A nanobody for a DUF1573 protein from Barnesiella

How do you cover an oily patch that is bordered by charges? At this site on a DUF1573 domain-containing protein from Barnesiella, isoleucines, prolines and alanines lie among lysines, arginines and acidic residues. A binder has to shield the nonpolar surface while leaving each charge a partner or access to water. The structures here are computed rather than measured, so read every effect on binding as a prediction.

The target sequence: MKKQLSLLLMLLVSLSLFAGSKGKIAFEATRYDFGYIEESKGVVAHDFEFTNTGKGALIIIDTRSMCGCTASKYSREPIAPGKKGIINVTFDPKGRPGAFRKEIKVYTSAGKSPVKLIVEGVVVPKKQ

The starting nanobody: QVQLQESGGGLVQAGGSLRLSCAASGRTSSIFLMGWYRQAPGKERELVATILSDGDTYYADSVRGRFTIARDNAKNTVYLQMNSLNPEDTAVYYCNAFVGGPNPYLFLQYWGQGTQVTVSS

Co-folded model of the target and the binder:
């Protein structure tokens, strides 16, 4: 009786501690400079690598940008503690000559505040 | 180990409202995130809303301000209140749940079978 109750309590405490823990997202870098890109050469892309440095599962819920010129791809599978994932960000230079700096907000199960990613560079105009 | 059953779909006129329900059964104490996705014909499945076990919510831009996700822990049920519906909300709506356990490397994702929502103009 006492032994079963103690074991059950230890299991419940373990489940509670794990279930209450959140993932934590840590990016290797949050900024990427594409440098000079030709307007006519099409979409460019970069992978932002992250690690789940928390004790619980990490889910990438969504990404948002203010420009239709950027897009993101990511796995919807849970990322376990200590494991890595990526956010693949693309930029379409068509019709956008000149310097650019675009922000992508990454929403995760780690908390309410998104992580901000930045892509930047200079689009070289197409020749006449 | 977790089963999800959606209900509440149907046909509604534009401007109308529907409330979807997703009842979870099985090992529900390990659910740490639930949500709704939708898939319109010829389109990819997209996120609609999520709710975490601590009550934090997230909404897609296309539904923010019109849809509300809520959870009734006593009934292990998640609701999606859909107001101000328009024809572009027409889709099959799927309930989704993420489940953890004492093994932090054994995370599972579960889906319901879906419920049709049709918004006529």
């Amino acid at each position: 009786m006492k032994k079963q109750l103690s074991l059950l309590l230890m299991l419940l405490v373990s489940l509670s501690l794990f279930a209450g823990s959140k993932g934590k997202i840590a990016f290797e870098a949050t900024r990427y400079d594409f440098g000079y890109i030709e307007e006519s050469k099409g979409v460019v892309a970069h992978d932002f690598e992250f690690t789940n440095t928390g004790k619980g599962a990490l889910i990438i819920i969504d990404t948002r940008s203010m420009c239709g010129c950027t897009a993101s791809k990511y796995s919807r599978e849970p990322i376990a503690p200590g494991k890595k994932g990526i956010i693949n960000v693309t930029f379409d230079p068509k019709g956008r000559p000149g310097a650019f700096r675009k922000e992508i907000k990454v929403y995760t199960s780690a908390g309410k505040s998104p992580v901000k990613l930045i892509v930047e560079g200079v689009v070289v105009p197409k020749k006449q | 180990q977790v089963q999800l059953q959606e209900s509440g779909g149907g046909l509604v006129q534009a401007g109308g409202s529907l409330r979807l329900s997703c009842a979870a059964s099985g090992r529900t104490s390990s659910i740490f995130l639930m949500g709704w996705y939708r898939q319109a014909p010829g389109k990819e499945r997209e996120l609609v809303a999520t709710i975490l076990s601590d009550g934090d919510t997230y909404y897609a831009d296309s539904v923010r301000g019109r849809f509300t996700i809520a959870r009734d822990n006593a009934k292990n049920t998640v609701y999606l209140q859909m107001n101000s519906l328009n024809p572009e909300d027409t889709a099959v709506y799927y309930c989704n749940a993420f489940v953890g356990g004492p093994n932090p490397y054994l995370f599972l994702q579960y889906w319901g079978q879906g419920t049709q929502v049709t918004v006529s103009s």

Numbering is sequential along each chain and follows no antibody scheme. Substitutions always refer to the nanobody, whose binding loops are CDR1, CDR2 and CDR3. A script picks the substitutions, and each trial is made from the running best and compared with it. At first, that is the starting design.

What do D56S, F98A and F107Y do together? D56 in CDR2 forms a salt bridge with target K112. In CDR3, F98 rests on target I59 and P78, while F107 covers target F18, G56, A57, P78, A80 and P81. The variant ranks far lower, and its position on the target is uncertain. Losing both an ion pair and a ring may be responsible.

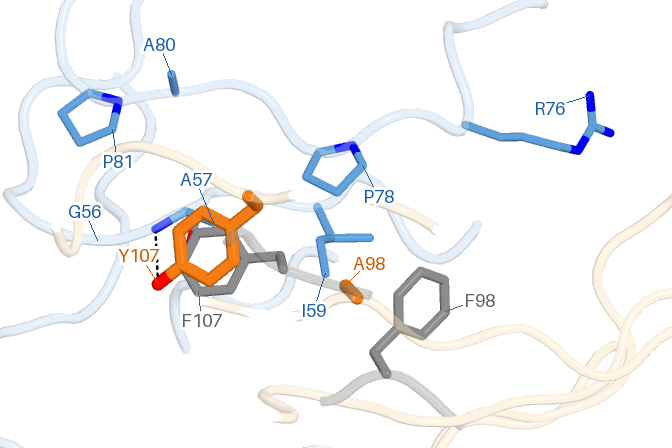
F107Y and F98A near target I59, P78 and P81, with old side chains gray, new ones orange and target residues blue. These views use one predicted model apiece and draw its polar contacts as dashes; the text counts only contacts that most of the models share.

How about L33W, Y59F, G101E and Y105R? L33 in CDR1 lies against target I59 and I61, and the Y59 backbone hydrogen-bonds to target R64. In CDR3, G101 grazes target F18 and Y105 meets target A80. Predicted affinity falls sharply, with no reliable pose. Tryptophan may be too bulky for the space beside the isoleucines.

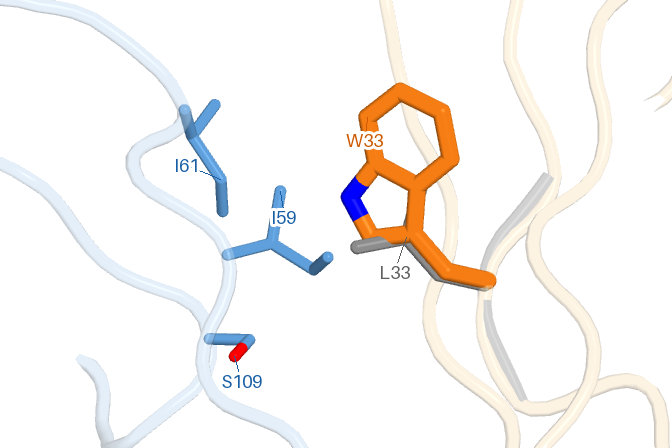
L33W, overlaid on the earlier pose, near target I59, I61 and S109.

What comes of R27W, L52Y, G100Y and Y105V? R27 has no lasting contact, L52 in CDR2 touches target S109, G100 brushes target F18, and Y105 sits on target A80. This design scores far below the running best and cannot be placed with confidence. Three new aromatic side chains could be hard to accommodate.

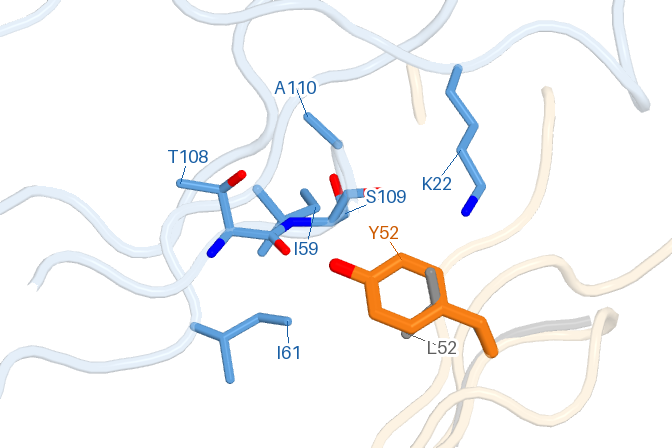
L52Y, overlaid on the earlier pose, near target K22, I61 and S109.

Where do F32L, L33I and F107W lead? F32 in CDR1 covers target A57 and I59, beside L33 on the target isoleucines, while F107 lies on the loop surface around target P78. The variant is predicted to bind worse, and its pose is unresolved. All three positions stay hydrophobic, which suggests that shape matters too.

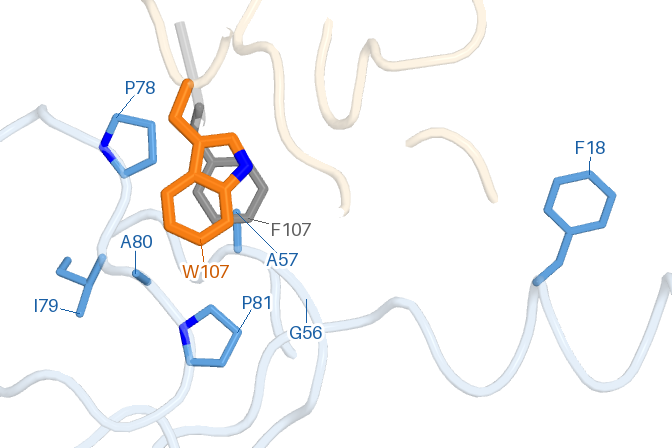
F107W near target A57, P78, A80 and P81.

What happens with D54S, G101S and Q109R? D54 in CDR2 pairs with target K22, G101 skims target F18, and Q109 in CDR3 hydrogen-bonds to target E77. The design ranks lower. R109 makes a salt bridge with target E77, but S54 has no steady partner, and S101 still only skims. F32 shifts from target I59 to P78, L33 loses target I61, and L47 loses target D62. The new ion pair apparently cannot repay the lost one and the looser packing.

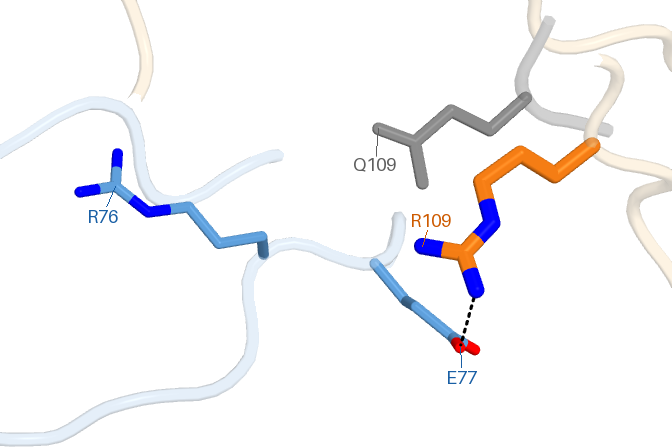
Q109R near target R76 and E77.

What about D54Q, P102V and P104F? D54 supplies the charge opposite target K22. In CDR3, P102 has no regular partner and P104 lightly touches target F18, A80 and P81. The result is expected to be a much weaker binder, with no dependable pose. Glutamine cannot keep the salt bridge, and removing two prolines may loosen the loop.

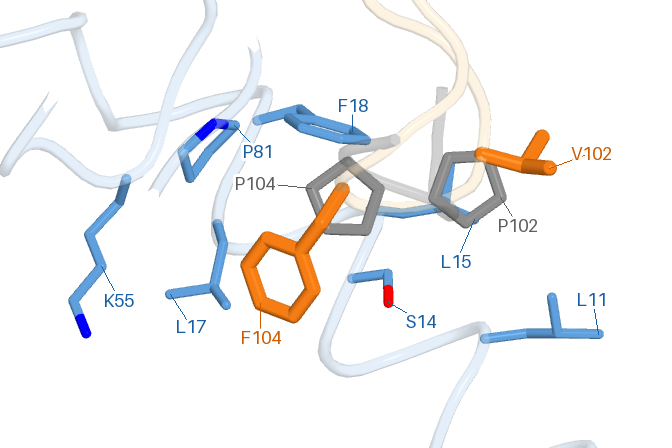
P104F and P102V near target L15, F18 and P81.

How do Y58R, Y59D and G100A fare? Y58 in CDR2 lies across target I61, D62, R64 and Y107, hydrogen-bonding to D62 and R64. Y59 reaches that same arginine through its backbone, and G100 grazes target F18. The variant ranks far lower and finds no clear placement. Arginine at 58 would bring positive charge close to target R64, a plausible penalty.

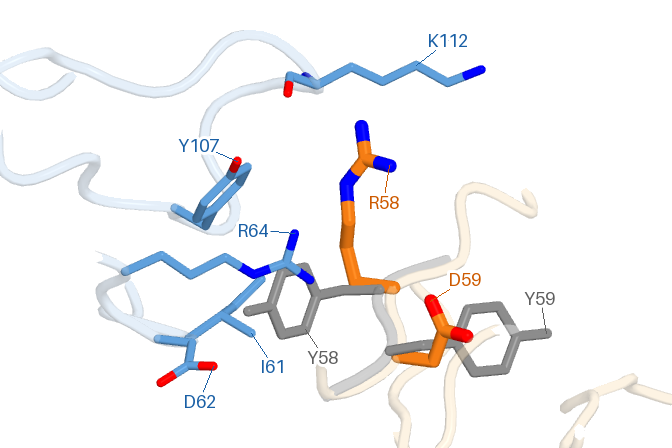
Y58R and Y59D, overlaid on the earlier pose, near target D62, R64 and Y107.

What follows from F32Y, D56L and Y105R? The original residues contact target A57 and I59, target K112, and target A80, respectively. Predicted affinity drops steeply, and the pose is uncertain. A hydroxyl at 32 and a charge at 105 may both be awkward against nonpolar neighbors.

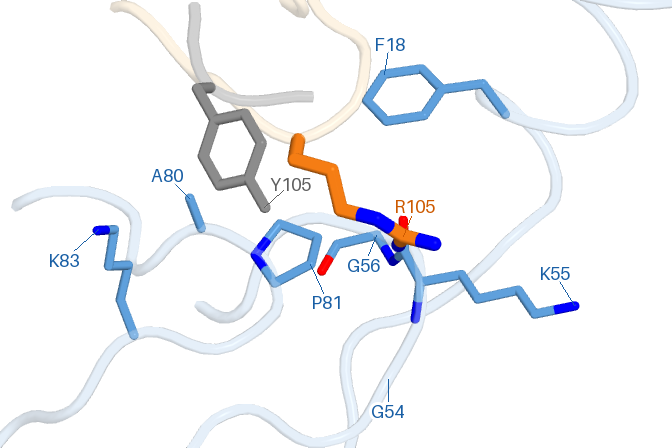
Y105R, overlaid on the earlier pose, near target K55, A80 and K83.

What is the effect of L33I, D54R, P102S and Y105N? L33 meets the target isoleucines, D54 pairs with target K22, P102 has no steady contact, and Y105 touches target A80. This combination scores far below the running best, without a trustworthy pose. Reversing the charge at 54 could turn attraction to the lysine into repulsion.

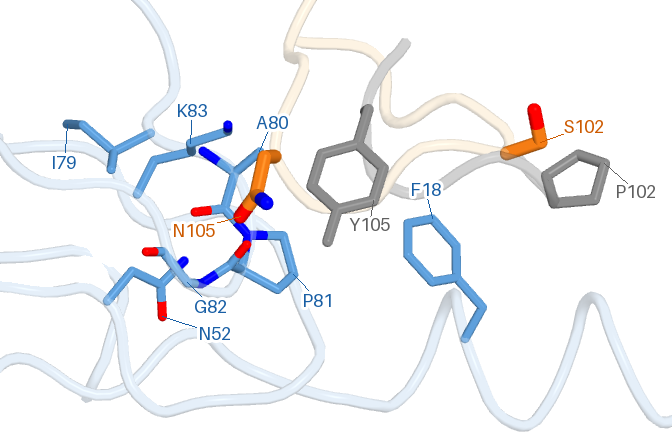
Y105N and P102S, overlaid on the earlier pose, near target F18, A80 and P81.

And R27M, L33F, F98V and G100P? R27 has no stable partner and G100 only brushes target F18, while L33 and F98 share target I59. The variant is predicted to bind much worse, with its placement unresolved. Moving a ring from 98 to 33 may crowd one spot while leaving a gap at the other.

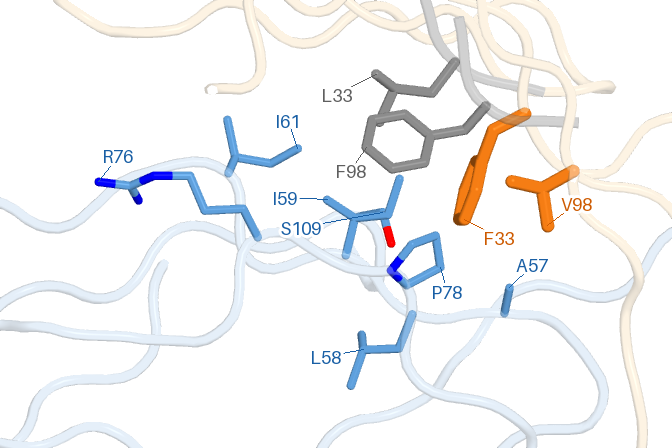
L33F and F98V near target I59, I61 and P78.

What do Y58R, N103D and Y105W bring? Y58 spans the target strand from I61 to R64, N103 in CDR3 grazes target F18, and Y105 rests on target A80. The design ranks far lower and has no convincing pose. Repulsion between R58 and target R64 is again possible, though the substitution is never tested alone.

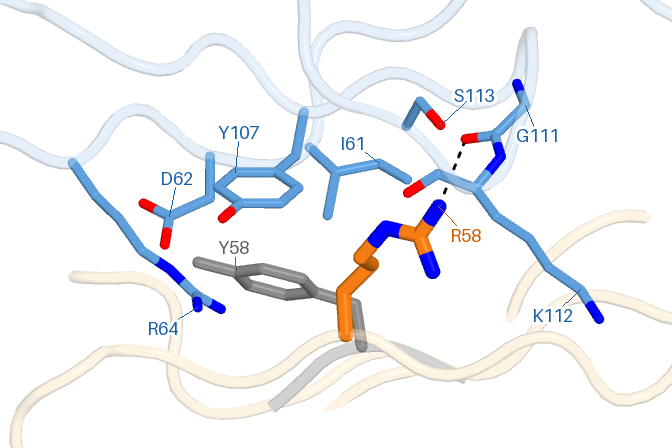
Y58R near target D62, R64, Y107 and K112.

How does the nanobody respond to F32N, T50H, G101S and Y105I? F32 covers target A57 and I59, T50 in CDR2 just reaches target I61, G101 skims target F18, and Y105 meets target A80. Predicted affinity falls a long way, and no firm pose emerges. A small polar asparagine is probably a poor cover for the surface under F32.

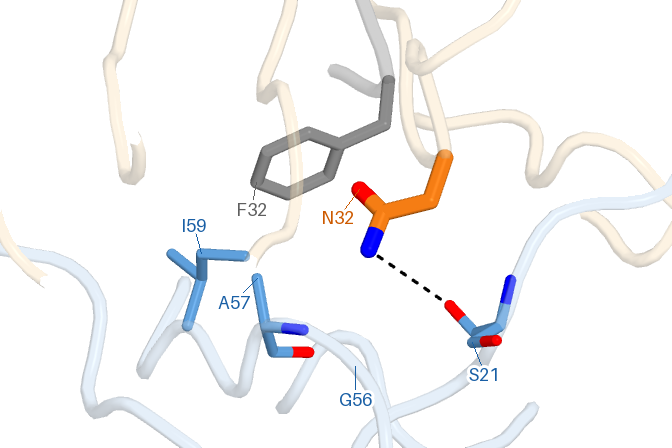
F32N near target G56, A57 and I59.

What happens with D56W, F98Y, Y105Q and Q109L? D56 pairs with target K112, F98 lies on target I59 and P78, Y105 touches target A80, and Q109 hydrogen-bonds to target E77. This variant ranks far higher and becomes the running best, carrying all four substitutions forward.

W56 gives up the salt bridge and lies against target I61 and K112. Y98 keeps the old ring contacts, adds target R76 and hydrogen-bonds to that residue's backbone. Q105 bonds to the backbone of target P81, while L109 nestles against target R76 and E77. The likely lesson is that long charged side chains also offer carbon stems to pack against, and exposed backbone offers hydrogen bonds. No one substitution can take the credit.

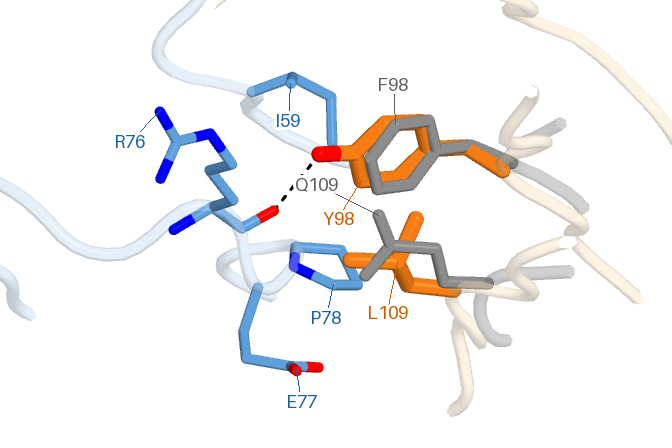
F98Y and Q109L near target I59, R76, E77 and P78.

Where do T50Y, L52H, F107V and L109R take this design? T50 now sits on target I61, L52 on target S109, F107 on the patch around target P78, and L109 on target R76 and E77. The variant scores far below the running best and adopts a different pose. Y50 meets target I59, P78 and the R76 backbone, H52 meets target R76, and V107 moves to target R64 and Y107. R109 bonds to the target S109 backbone but lies near the like charge of target K22. Losing the ring at 107 may help unseat the original arrangement.

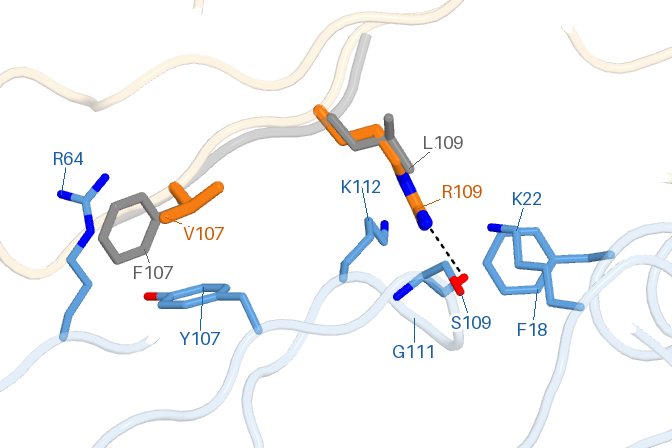
F107V and L109R near target K22, R64 and Y107, with the earlier binder overlaid on the variant's pose.

What about W56S, Q105Y and L108D? W56 contacts target I61 and K112, Q105 bonds to the target P81 backbone, and L108 in CDR3 brushes target P78. This is expected to be a much weaker binder. S56 hardly reaches the lysine, Y105 rests on the proline without the hydrogen bond, and D108 has no steady partner. Y98 also loses its packing against target R76, and F107 slips off target G56. Reduced packing in both loops probably contributes.

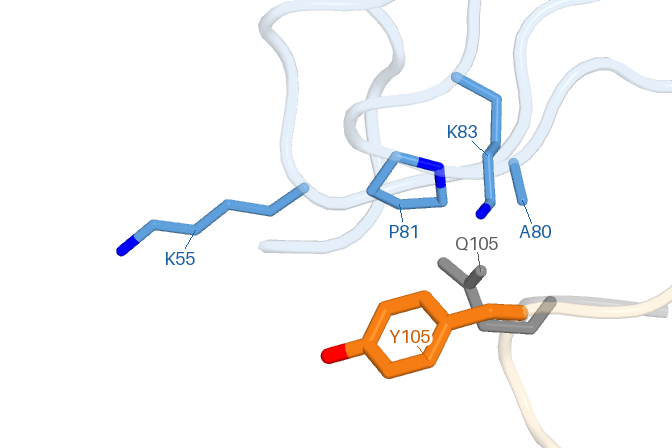
Q105Y near target K55, A80, P81 and K83.

How do W56S, Y98G, F107Y and L108D combine? W56 covers target I61 and K112, Y98 spans target I59, R76 and P78, and F107 and, more lightly, L108 also touch that proline. Predicted affinity falls sharply, leaving no reliable pose. Removing the aromatic side chains at 56 and 98 likely strips away much of the contact surface.

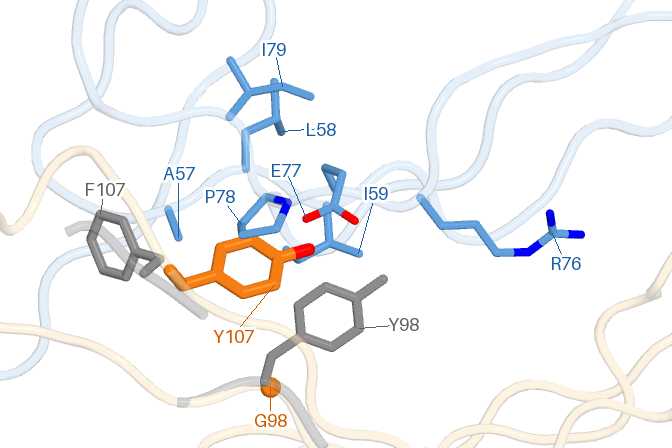
F107Y and Y98G, overlaid on the earlier pose, near target I59, R76 and P78.

What do Y58I, G100Q and N103L do? Y58 contacts target I61, D62, R64 and Y107, with hydrogen bonds to D62 and R64, while G100 and N103 have no steady partners in this design. The variant ranks higher and becomes the running best, with all three substitutions kept. I58 touches only target I61, Q100 and L103 make no lasting contact, and Q105 loses its hydrogen bond to target P81. The contacts do not explain the gain.

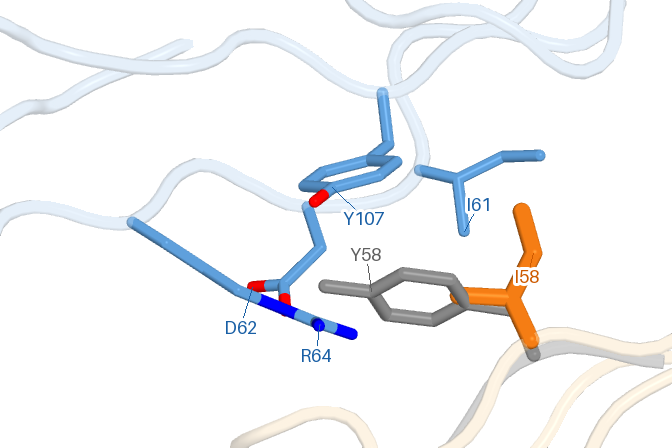
Y58I near target I61, D62, R64 and Y107.

That design is the overall best, ranking far above the start with a confidently predicted interface. It carries D56W, Y58I, F98Y, G100Q, N103L, Y105Q and Q109L.

Its sequence: QVQLQESGGGLVQAGGSLRLSCAASGRTSSIFLMGWYRQAPGKERELVATILSDGWTIYADSVRGRFTIARDNAKNTVYLQMNSLNPEDTAVYYCNAYVQGPLPQLFLLYWGQGTQVTVSS

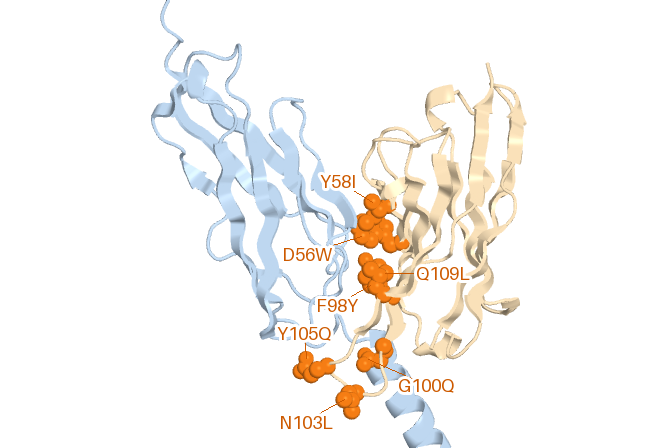
The whole final complex, with the target pale blue, the nanobody pale orange and the side chains that differ from the start as orange spheres.

What does this target want? The predictions favor a close-fitting nonpolar center: F32 and L33 over target I59, L47, T50 and I58 around target I61, and the F107 ring on the patch formed by target A57, P78, A80 and P81. They favor tyrosine at 98, where one side chain both packs and bonds to the target R76 backbone. Leucine at 109 and the framework's Y37 and W111 pack against that same arginine.

Around the edge, the favored design keeps two salt bridges, D54 with target K22 and the framework's D61 with target R64. It also puts a broad tryptophan at 56 against target K112, leucine at 52 against target S109, and glutamine at 105 against target P81.

The predictions discourage replacing F32, L33, D54 or F107, shrinking 98, putting serine at 56, or placing arginine at 58 or 109. Every variant with one of those changes ranks lower, but each also carries other substitutions, so these cautions are inferences from combinations.